# Changing a nanobody against a PilZ domain-containing protein

The target, a PilZ domain-containing protein: MPPSHQPERRSQPRPAVQKNAFILVGDNTGIPCIVRNIHSGGAELNVAAETELPVRFLLHVPSDGLAYRIVVCWRKSERVGVEFKSSEPWQE

The starting nanobody, numbered sequentially along its chain: QVQLQESGGGLVQPGGSLTLSCAASGYTSNTYLYGWFRQAPGKENEGVAAIGVRGGSTTYADSVKGRFTISRDNAKDTVYLRMNSLKPEDTAIYYCASLTRVRGTSIFIAYWGQGTQVTVSS

Predicted starting complex, target first:
Amino acid sequence: MPPSHQPERRSQPRPAVQKNAFILVGDNTGIPCIVRNIHSGGAELNVAAETELPVRFLLHVPSDGLAYRIVVCWRKSERVGVEFKSSEPWQE
Amino acid sequence: QVQLQESGGGLVQPGGSLTLSCAASGYTSNTYLYGWFRQAPGKENEGVAAIGVRGGSTTYADSVKGRFTISRDNAKDTVYLRMNSLKPEDTAIYYCASLTRVRGTSIFIAYWGQGTQVTVSS
């Protein structure tokens, strides 16, 4: 689910847990970003507003030990809603 | 294993400059990129800058473009963040990170330094 909406359930107060991440594009480009909201189907990212992003990219979230293949669902300036198409496990 | 050690933080007046260094050691031959993140008290974490190892491509947060420059010493495993025109809003702990690509996969391993404090205050 794209994180285009704020939580509508006021009786369940939960601040988003933010995570450091990298958007990986091609062989040699990494864009640092922050994952603001993450759930099983997608996330909201905070990334530099002027950064051009492809529709599809790999998102590496070190604290999760996963890389996600994602599709961009929406973008509003520095906020980007994405859907997860798959994930790959972290290798030590 | 990769170990990262930041240095160069300190107290500086608004408008001043600092250069942060991040020395990488250990098994660095497969490093894909280096990056800087920062966290100020009471604020969200922010990705600041990154540099790719193979092509040297650089990326920056909007809040630091034109003021900060990330660079890398090709002969050494050392990454720099030159910070000019510093503002109180740049006050934060700055963390260096590296991302190693597992050969033949799309899996990456991240390593983090302990952080270095930058304080911009009159």

All structures and binding outcomes here are computational estimates, and none has been measured.

## F108M

The binder's Phe108, in the CDR3 loop, rests against the target's Leu24 and His60, and its backbone hydrogen-bonds to His60. How does F108M change binding?

It erodes predicted binding, so the starting design remains the current lead. The variant finds no dependable position on the target. Methionine is hydrophobic too, but a flexible chain probably fills this spot less well than a flat ring.

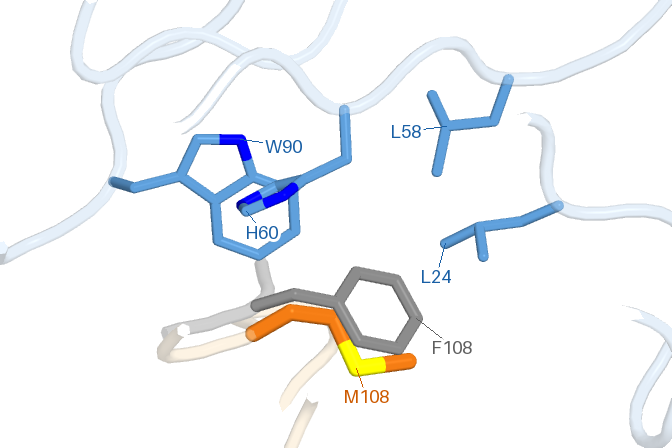
F108M beside the target's Leu24, Leu58, His60 and Trp90, with the old side chain gray, the new one orange and target residues blue. Only one of the repeated predictions is pictured each time, with dashes for its possible hydrogen bonds; only those that persist from model to model count as bonds in the text.

## T59L, S106R and I107L

In CDR2, Thr59 hydrogen-bonds to the backbone of the target's Gly30 and touches its Ile31. In CDR3, Ser106 hydrogen-bonds to the target's Glu88, while Ile107 meets its Trp90 and Gln91. What would you expect from these changes?

Expect weaker binding, probably. The modelled placement becomes uncertain. Leucine cannot supply Thr59's hydroxyl, though any of the changes could be responsible.

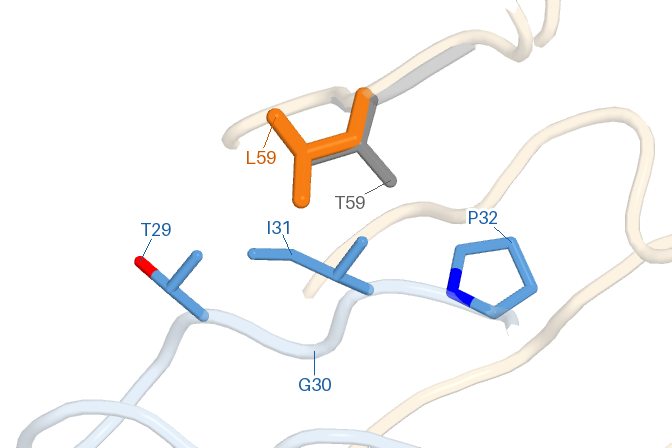
T59L, overlaid on the earlier pose, near target residues Thr29 to Pro32.

## Y32S, T59M and A110M

Tyr32 in CDR1 lies against the target's Leu24, Asp27 and Asn28 and hydrogen-bonds to the backbone from Gly26 to Asn28. Thr59 holds the target's Gly30 and Ile31, and Ala110 in CDR3 touches its Pro62. Where does this design land relative to the current lead?

Below it, by prediction, with no reliable binding arrangement. Losing the well-connected tyrosine is a plausible cause, but both methionines also add bulk.

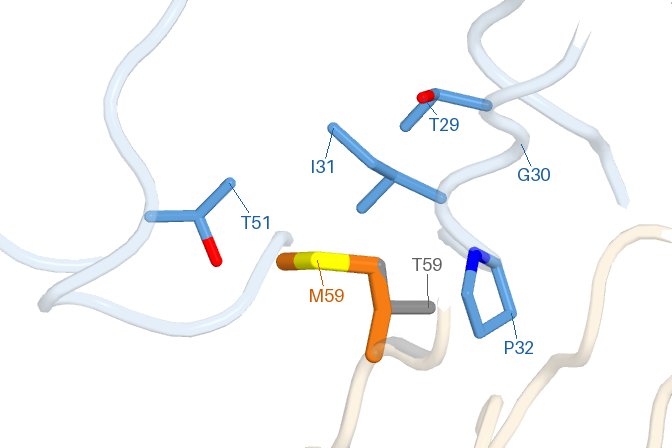
T59M, overlaid on the earlier pose, near the target's Thr29 to Pro32 and Thr51.

## V102T

Val102 sits in CDR3 without any lasting contact with the target. Is V102T an upgrade?

No, more of a predicted sidegrade, and it is not kept. Threonine makes no lasting contact either, so the added hydroxyl appears to have little to gain or disturb.

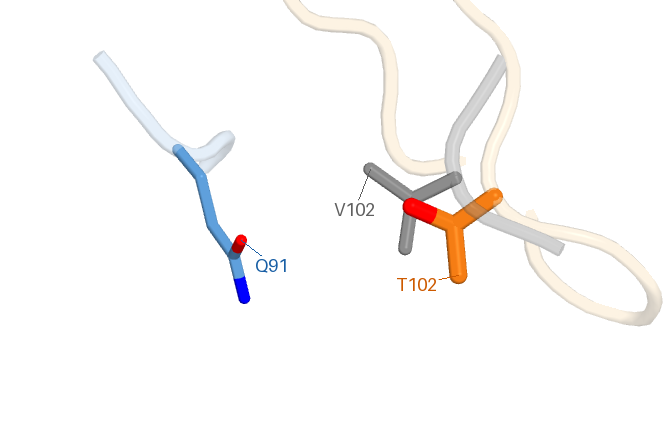
V102T with the target's Gln91.

## L33K

Leu33 in CDR1 contacts the target's Phe22 and Gly30. What does L33K do to binding?

It sharply erodes predicted binding, and the nanobody's position becomes unclear. Lysine likely brings a charge onto a nonpolar patch, where it would shed water without finding a partner.

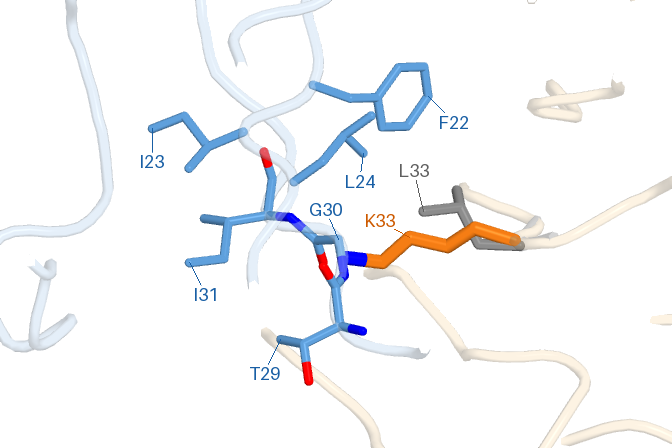
L33K, overlaid on the earlier pose, among the target's Phe22 to Leu24 and Thr29 to Ile31.

## S106N

The binder's Ser106 hydrogen-bonds to the target's Glu88. What would you expect from the larger, still polar asparagine?

Expect stronger binding, probably, and this design becomes the current lead. Asn106 gives up the Glu88 bond and only grazes the target's Leu58, while the binder's Asn45 loses touch with the target's Ile34. These contacts do not explain the gain.

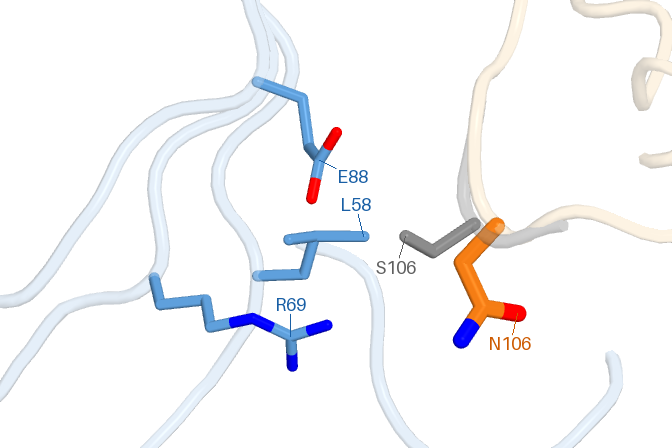
S106N with the target's Leu58, Arg69 and Glu88.

## Y32P, T59S and L99K

Tyr32 grips the target's Leu24 and the loop around its Asp27, Thr59 holds its Gly30 and Ile31, and Leu99 in CDR3 nestles against its Phe22, Leu24 and His60. Where does this combination land?

Far below the current lead in predicted binding. No convincing complex emerges. Proline removes the tyrosine's ring and hydroxyl, and lysine puts charge on a largely hydrophobic surface. Both look costly, but neither is tested alone.

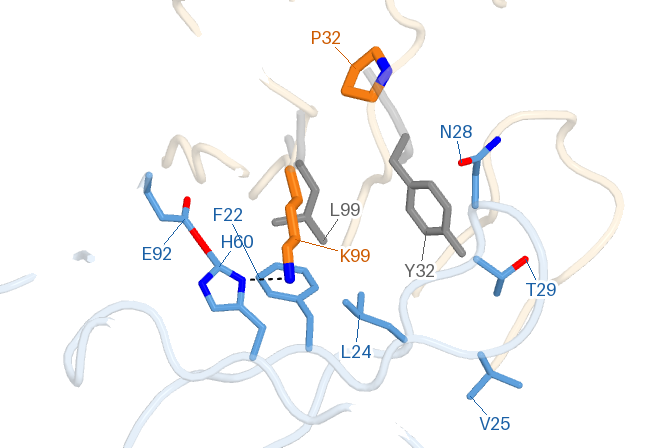
L99K and Y32P with target residues including Phe22, Leu24, Asn28 and His60.

## G52L, I107D and A110P

Gly52 in CDR2 just brushes the target's Asn28, Ile107 leans on its Trp90, and Ala110 touches its Pro62. Is this set an upgrade?

No, it is predicted to be a major downgrade, with no settled docking position. Leucine may crowd the glycine's space, aspartate is a poor hydrophobic partner for tryptophan, and proline restricts the backbone. Their effects cannot be separated.

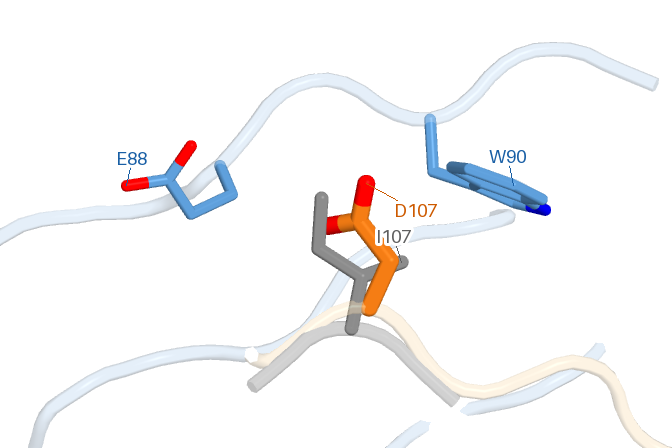
I107D, overlaid on the earlier pose, near the target's Glu88 and Trp90.

## G52N, I109M and A110N

Gly52 sits at the edge of the target's Asn28, while CDR3's Ile109 and Ala110 meet its Trp90 and Pro62, respectively. How do these changes affect binding?

They cut predicted binding steeply and leave the placement in doubt. Two tiny residues become larger and polar, so crowding is possible, though the methionine may also contribute.

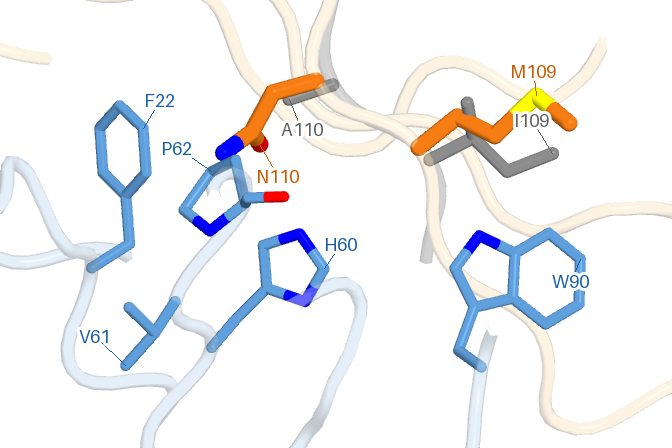
A110N and I109M, overlaid on the earlier pose, with the target's Phe22, His60 to Pro62 and Trp90.

## S57T

Ser57 in CDR2 hydrogen-bonds to the target's Thr29 and the backbone of its Asn28. What would you expect from adding a methyl group with S57T?

Expect weaker binding, likely, so the S106N design stays in front. Thr57 touches Thr29 but makes neither hydrogen bond, although the binder's Asn45 regains the target's Ile34. The methyl may turn the hydroxyl away from its partners.

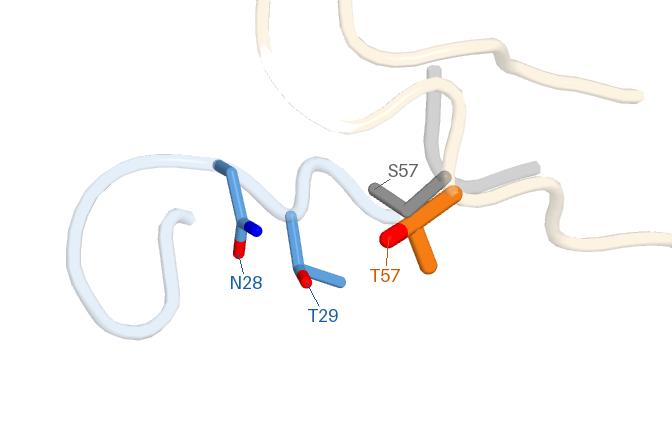
S57T with the target's Asn28 and Thr29.

## N106P, I107R and I109P

In CDR3, Asn106 makes only glancing contact with the target's Leu58, while Ile107 and Ile109 both lean on its Trp90. Where does this design land?

Far above the current lead in predicted binding, so it takes over with all three changes. Pro106 settles against the target's Leu66, Pro89 and Trp90 and forms a backbone-to-backbone hydrogen bond with Ala67. Arg107 rests on the target's Leu66, and Pro109 skims its Gly65.

Unchanged binder residues respond too. Phe108 adds a backbone bond to the target's Gly65, Arg101 forms a salt bridge with its Glu92, and Asp62 gains contact with its Glu50. Meanwhile, Tyr32 loses its bond to the target's Asn28, and Leu33 and Glu44 let go of its Gly30 and Gln18, respectively.

The prolines may stiffen CDR3 into a shape that pairs with the target's strand at Gly65 to Ala67, but the credit belongs to the set.

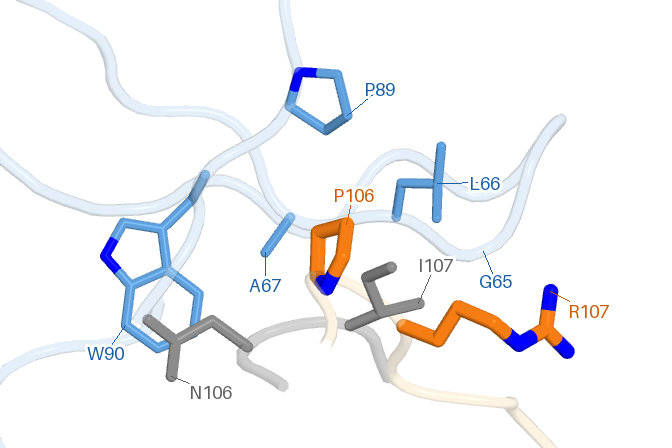
N106P and I107R with the target's Gly65 to Ala67, Pro89 and Trp90, with the old binder laid onto the new pose.

## F108Q

The binder's Phe108 now contacts the target's Leu24, Ala67 and Trp90, with backbone hydrogen bonds to His60 and Gly65. Is F108Q an upgrade?

No, a large predicted downgrade. Of those partners, Gln108 keeps only Trp90. The binder's Ala110 picks up the target's Pro62, but its Asn45 and Asp62 lose hydrogen bonds to the target's Asn20 and Glu50. The ring probably both fills a hydrophobic space and holds the loop's backbone in position.

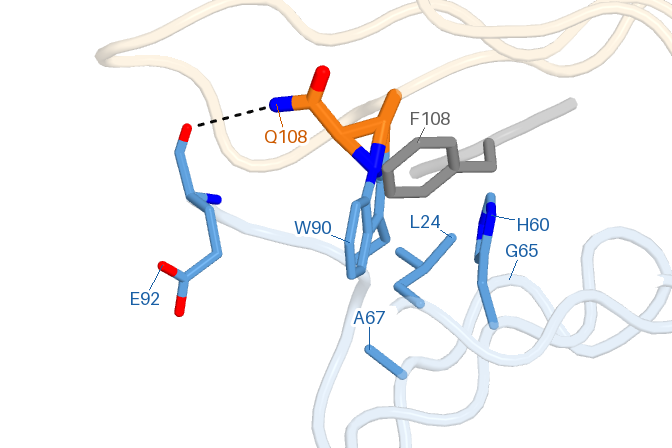
F108Q with the target's Leu24, His60, Gly65, Ala67, Trp90 and Glu92.

## R101L, P106W and P109Y

Arg101 lies along the target's Trp90 and pairs with its Glu92. Pro106 fits against the target's Leu66, Pro89 and Trp90, and Pro109 skims its Gly65. What happens to binding with these CDR3 changes?

Predicted binding drops heavily, and the complex is poorly defined. Leucine cannot form the salt bridge, and bulky aromatics replace both prolines, which could undo the loop's shape.

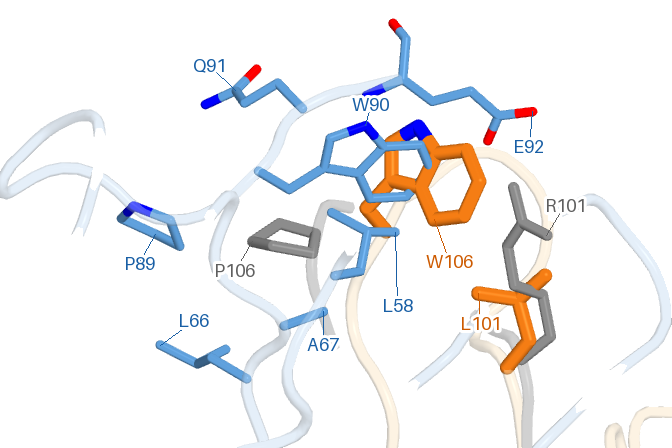
P106W and R101L, overlaid on the earlier pose, with target residues including Leu66, Pro89, Trp90 and Glu92.

## L99H, P106F and A110Y

Leu99 touches the target's Phe22 and His60, Pro106 sits among its Leu66, Pro89 and Trp90, and Ala110 only grazes its His60. What would you expect from an aromatic ring at each position?

Expect much weaker binding, likely. The nanobody has no clear modelled position. The rings may be too bulky for this stretch, though no single one can be blamed.

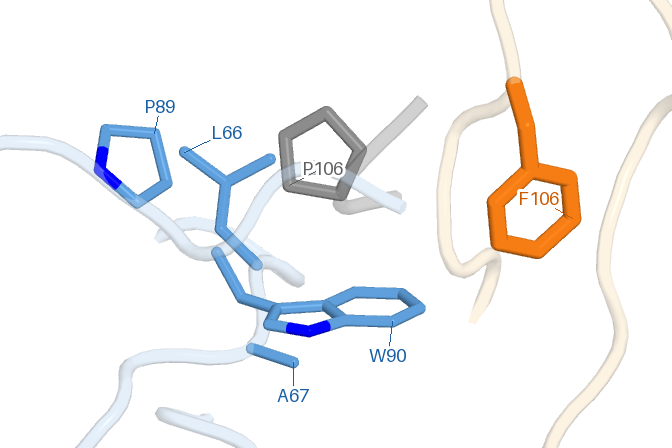
P106F, overlaid on the earlier pose, with the target's Leu66, Ala67, Pro89 and Trp90.

## G52E, R103K and P106D

Gly52 brushes the target's Asn28, Arg103 in CDR3 forms a salt bridge with its Glu92, and Pro106 occupies the patch by its Leu66 and Trp90. Where does this design land?

Far below the current lead, by prediction, and without a trustworthy placement. Aspartate brings charge to a hydrophobic patch, and glutamate may be repelled by the target's Asp27, next to Asn28. Either could hurt, as could the switch to lysine.

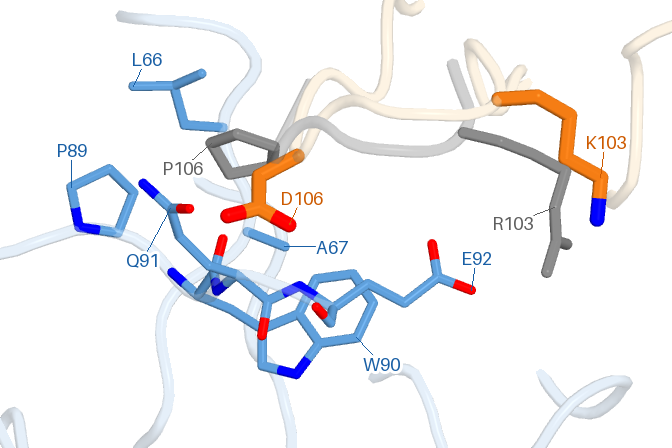
P106D and R103K, overlaid on the earlier pose, with the target's Leu66, Ala67 and Pro89 to Glu92.

## T59V

The binder's Thr59 still hydrogen-bonds to the target's Gly30 backbone and touches its Ile31. Is the similarly shaped valine an upgrade?

No, a steep predicted downgrade that leaves the binding position unresolved. Valine essentially trades the hydroxyl for a methyl, which points to the hydrogen bond as the important loss.

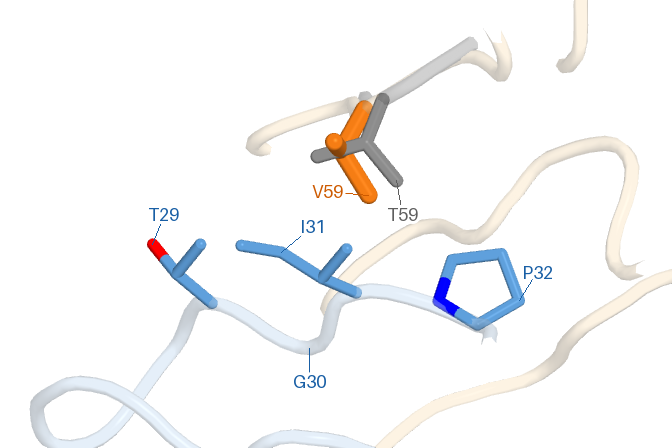
T59V with target residues Thr29 to Pro32.

## R103K, R107N and F108M

Arg103 pairs with the target's Glu92, and Arg107 rests on its Leu66. Phe108 contacts the target's Leu24, Ala67 and Trp90 and bonds through its backbone to His60 and Gly65. How do these changes alter binding?

They greatly erode predicted binding. Lys103 has no steady partner, and Asn107 just reaches the target's Gly65. Met108 holds the target's Leu24 and His60 but loses Ala67, Trp90 and the Gly65 bond. The binder's Trp112 gains the target's Pro62, while its Tyr32 and Asp62 lose bonds to the target's Asp27 and Glu50.

Retaining charge and hydrophobicity seems insufficient here. The result agrees with F108M alone in the starting design, though all three changes may contribute.

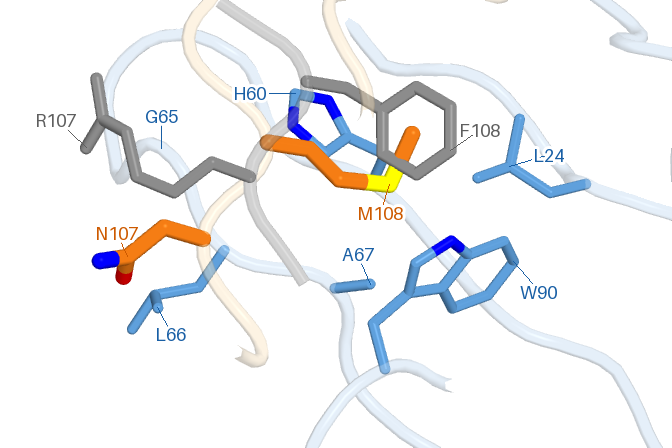
F108M and R107N with the target's Leu24, His60, Gly65 to Ala67 and Trp90.

## T59L

Thr59 bonds to the target's Gly30 backbone beside Ile31. What would you expect from T59L on its own?

Expect far weaker binding, likely, with no stable placement in the model. Like valine, leucine lacks the hydroxyl, and a larger hydrophobic surface apparently cannot compensate.

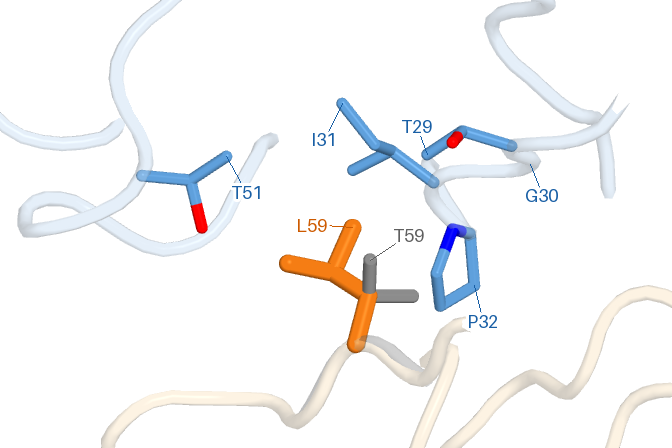
T59L, overlaid on the earlier pose, near the target's Thr29 to Pro32 and Thr51.

## What this target wants from a binder

The best design differs from the start by S106P, I107R and I109P. Its predicted binding is far stronger, though the modelled interface is only moderately certain.

Its sequence: QVQLQESGGGLVQPGGSLTLSCAASGYTSNTYLYGWFRQAPGKENEGVAAIGVRGGSTTYADSVKGRFTISRDNAKDTVYLRMNSLKPEDTAIYYCASLTRVRGTPRFPAYWGQGTQVTVSS

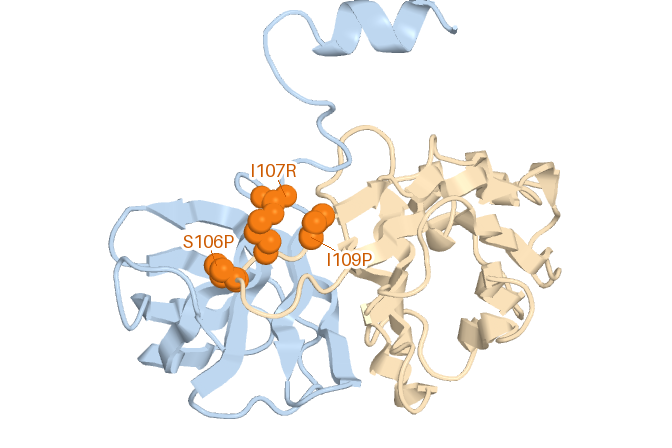
The final complex, with the target pale blue, the binder pale orange and side chains that differ from the start as orange spheres.

The predictions favor a CDR3 that follows the target's Gly65 to Ala67 strand and covers its Trp90. Phenylalanine at binder position 108 has the clearest support. Pro106, Arg107 and Pro109 are favored as a group, with Arg101 and Arg103 reaching the target's Glu92.

In CDR2, the predictions favor small hydroxyl-bearing side chains: Thr59 for the target's Gly30 backbone and Ser57 for its Thr29. The target's Phe22 appears to want nonpolar partners such as the binder's Leu33 and Leu99, along with framework Phe37, which is never varied. The binder's Tyr32 covers the target's Leu24 and bonds to the neighboring loop, though it is only changed in combinations.

The predictions argue against charge at binder position 33, purely hydrophobic replacements at 59, branching at 57 and losing the ring at 108. Enlarging Gly52 or Ala110, or replacing Pro106, also fares poorly, but that evidence comes entirely from combined changes.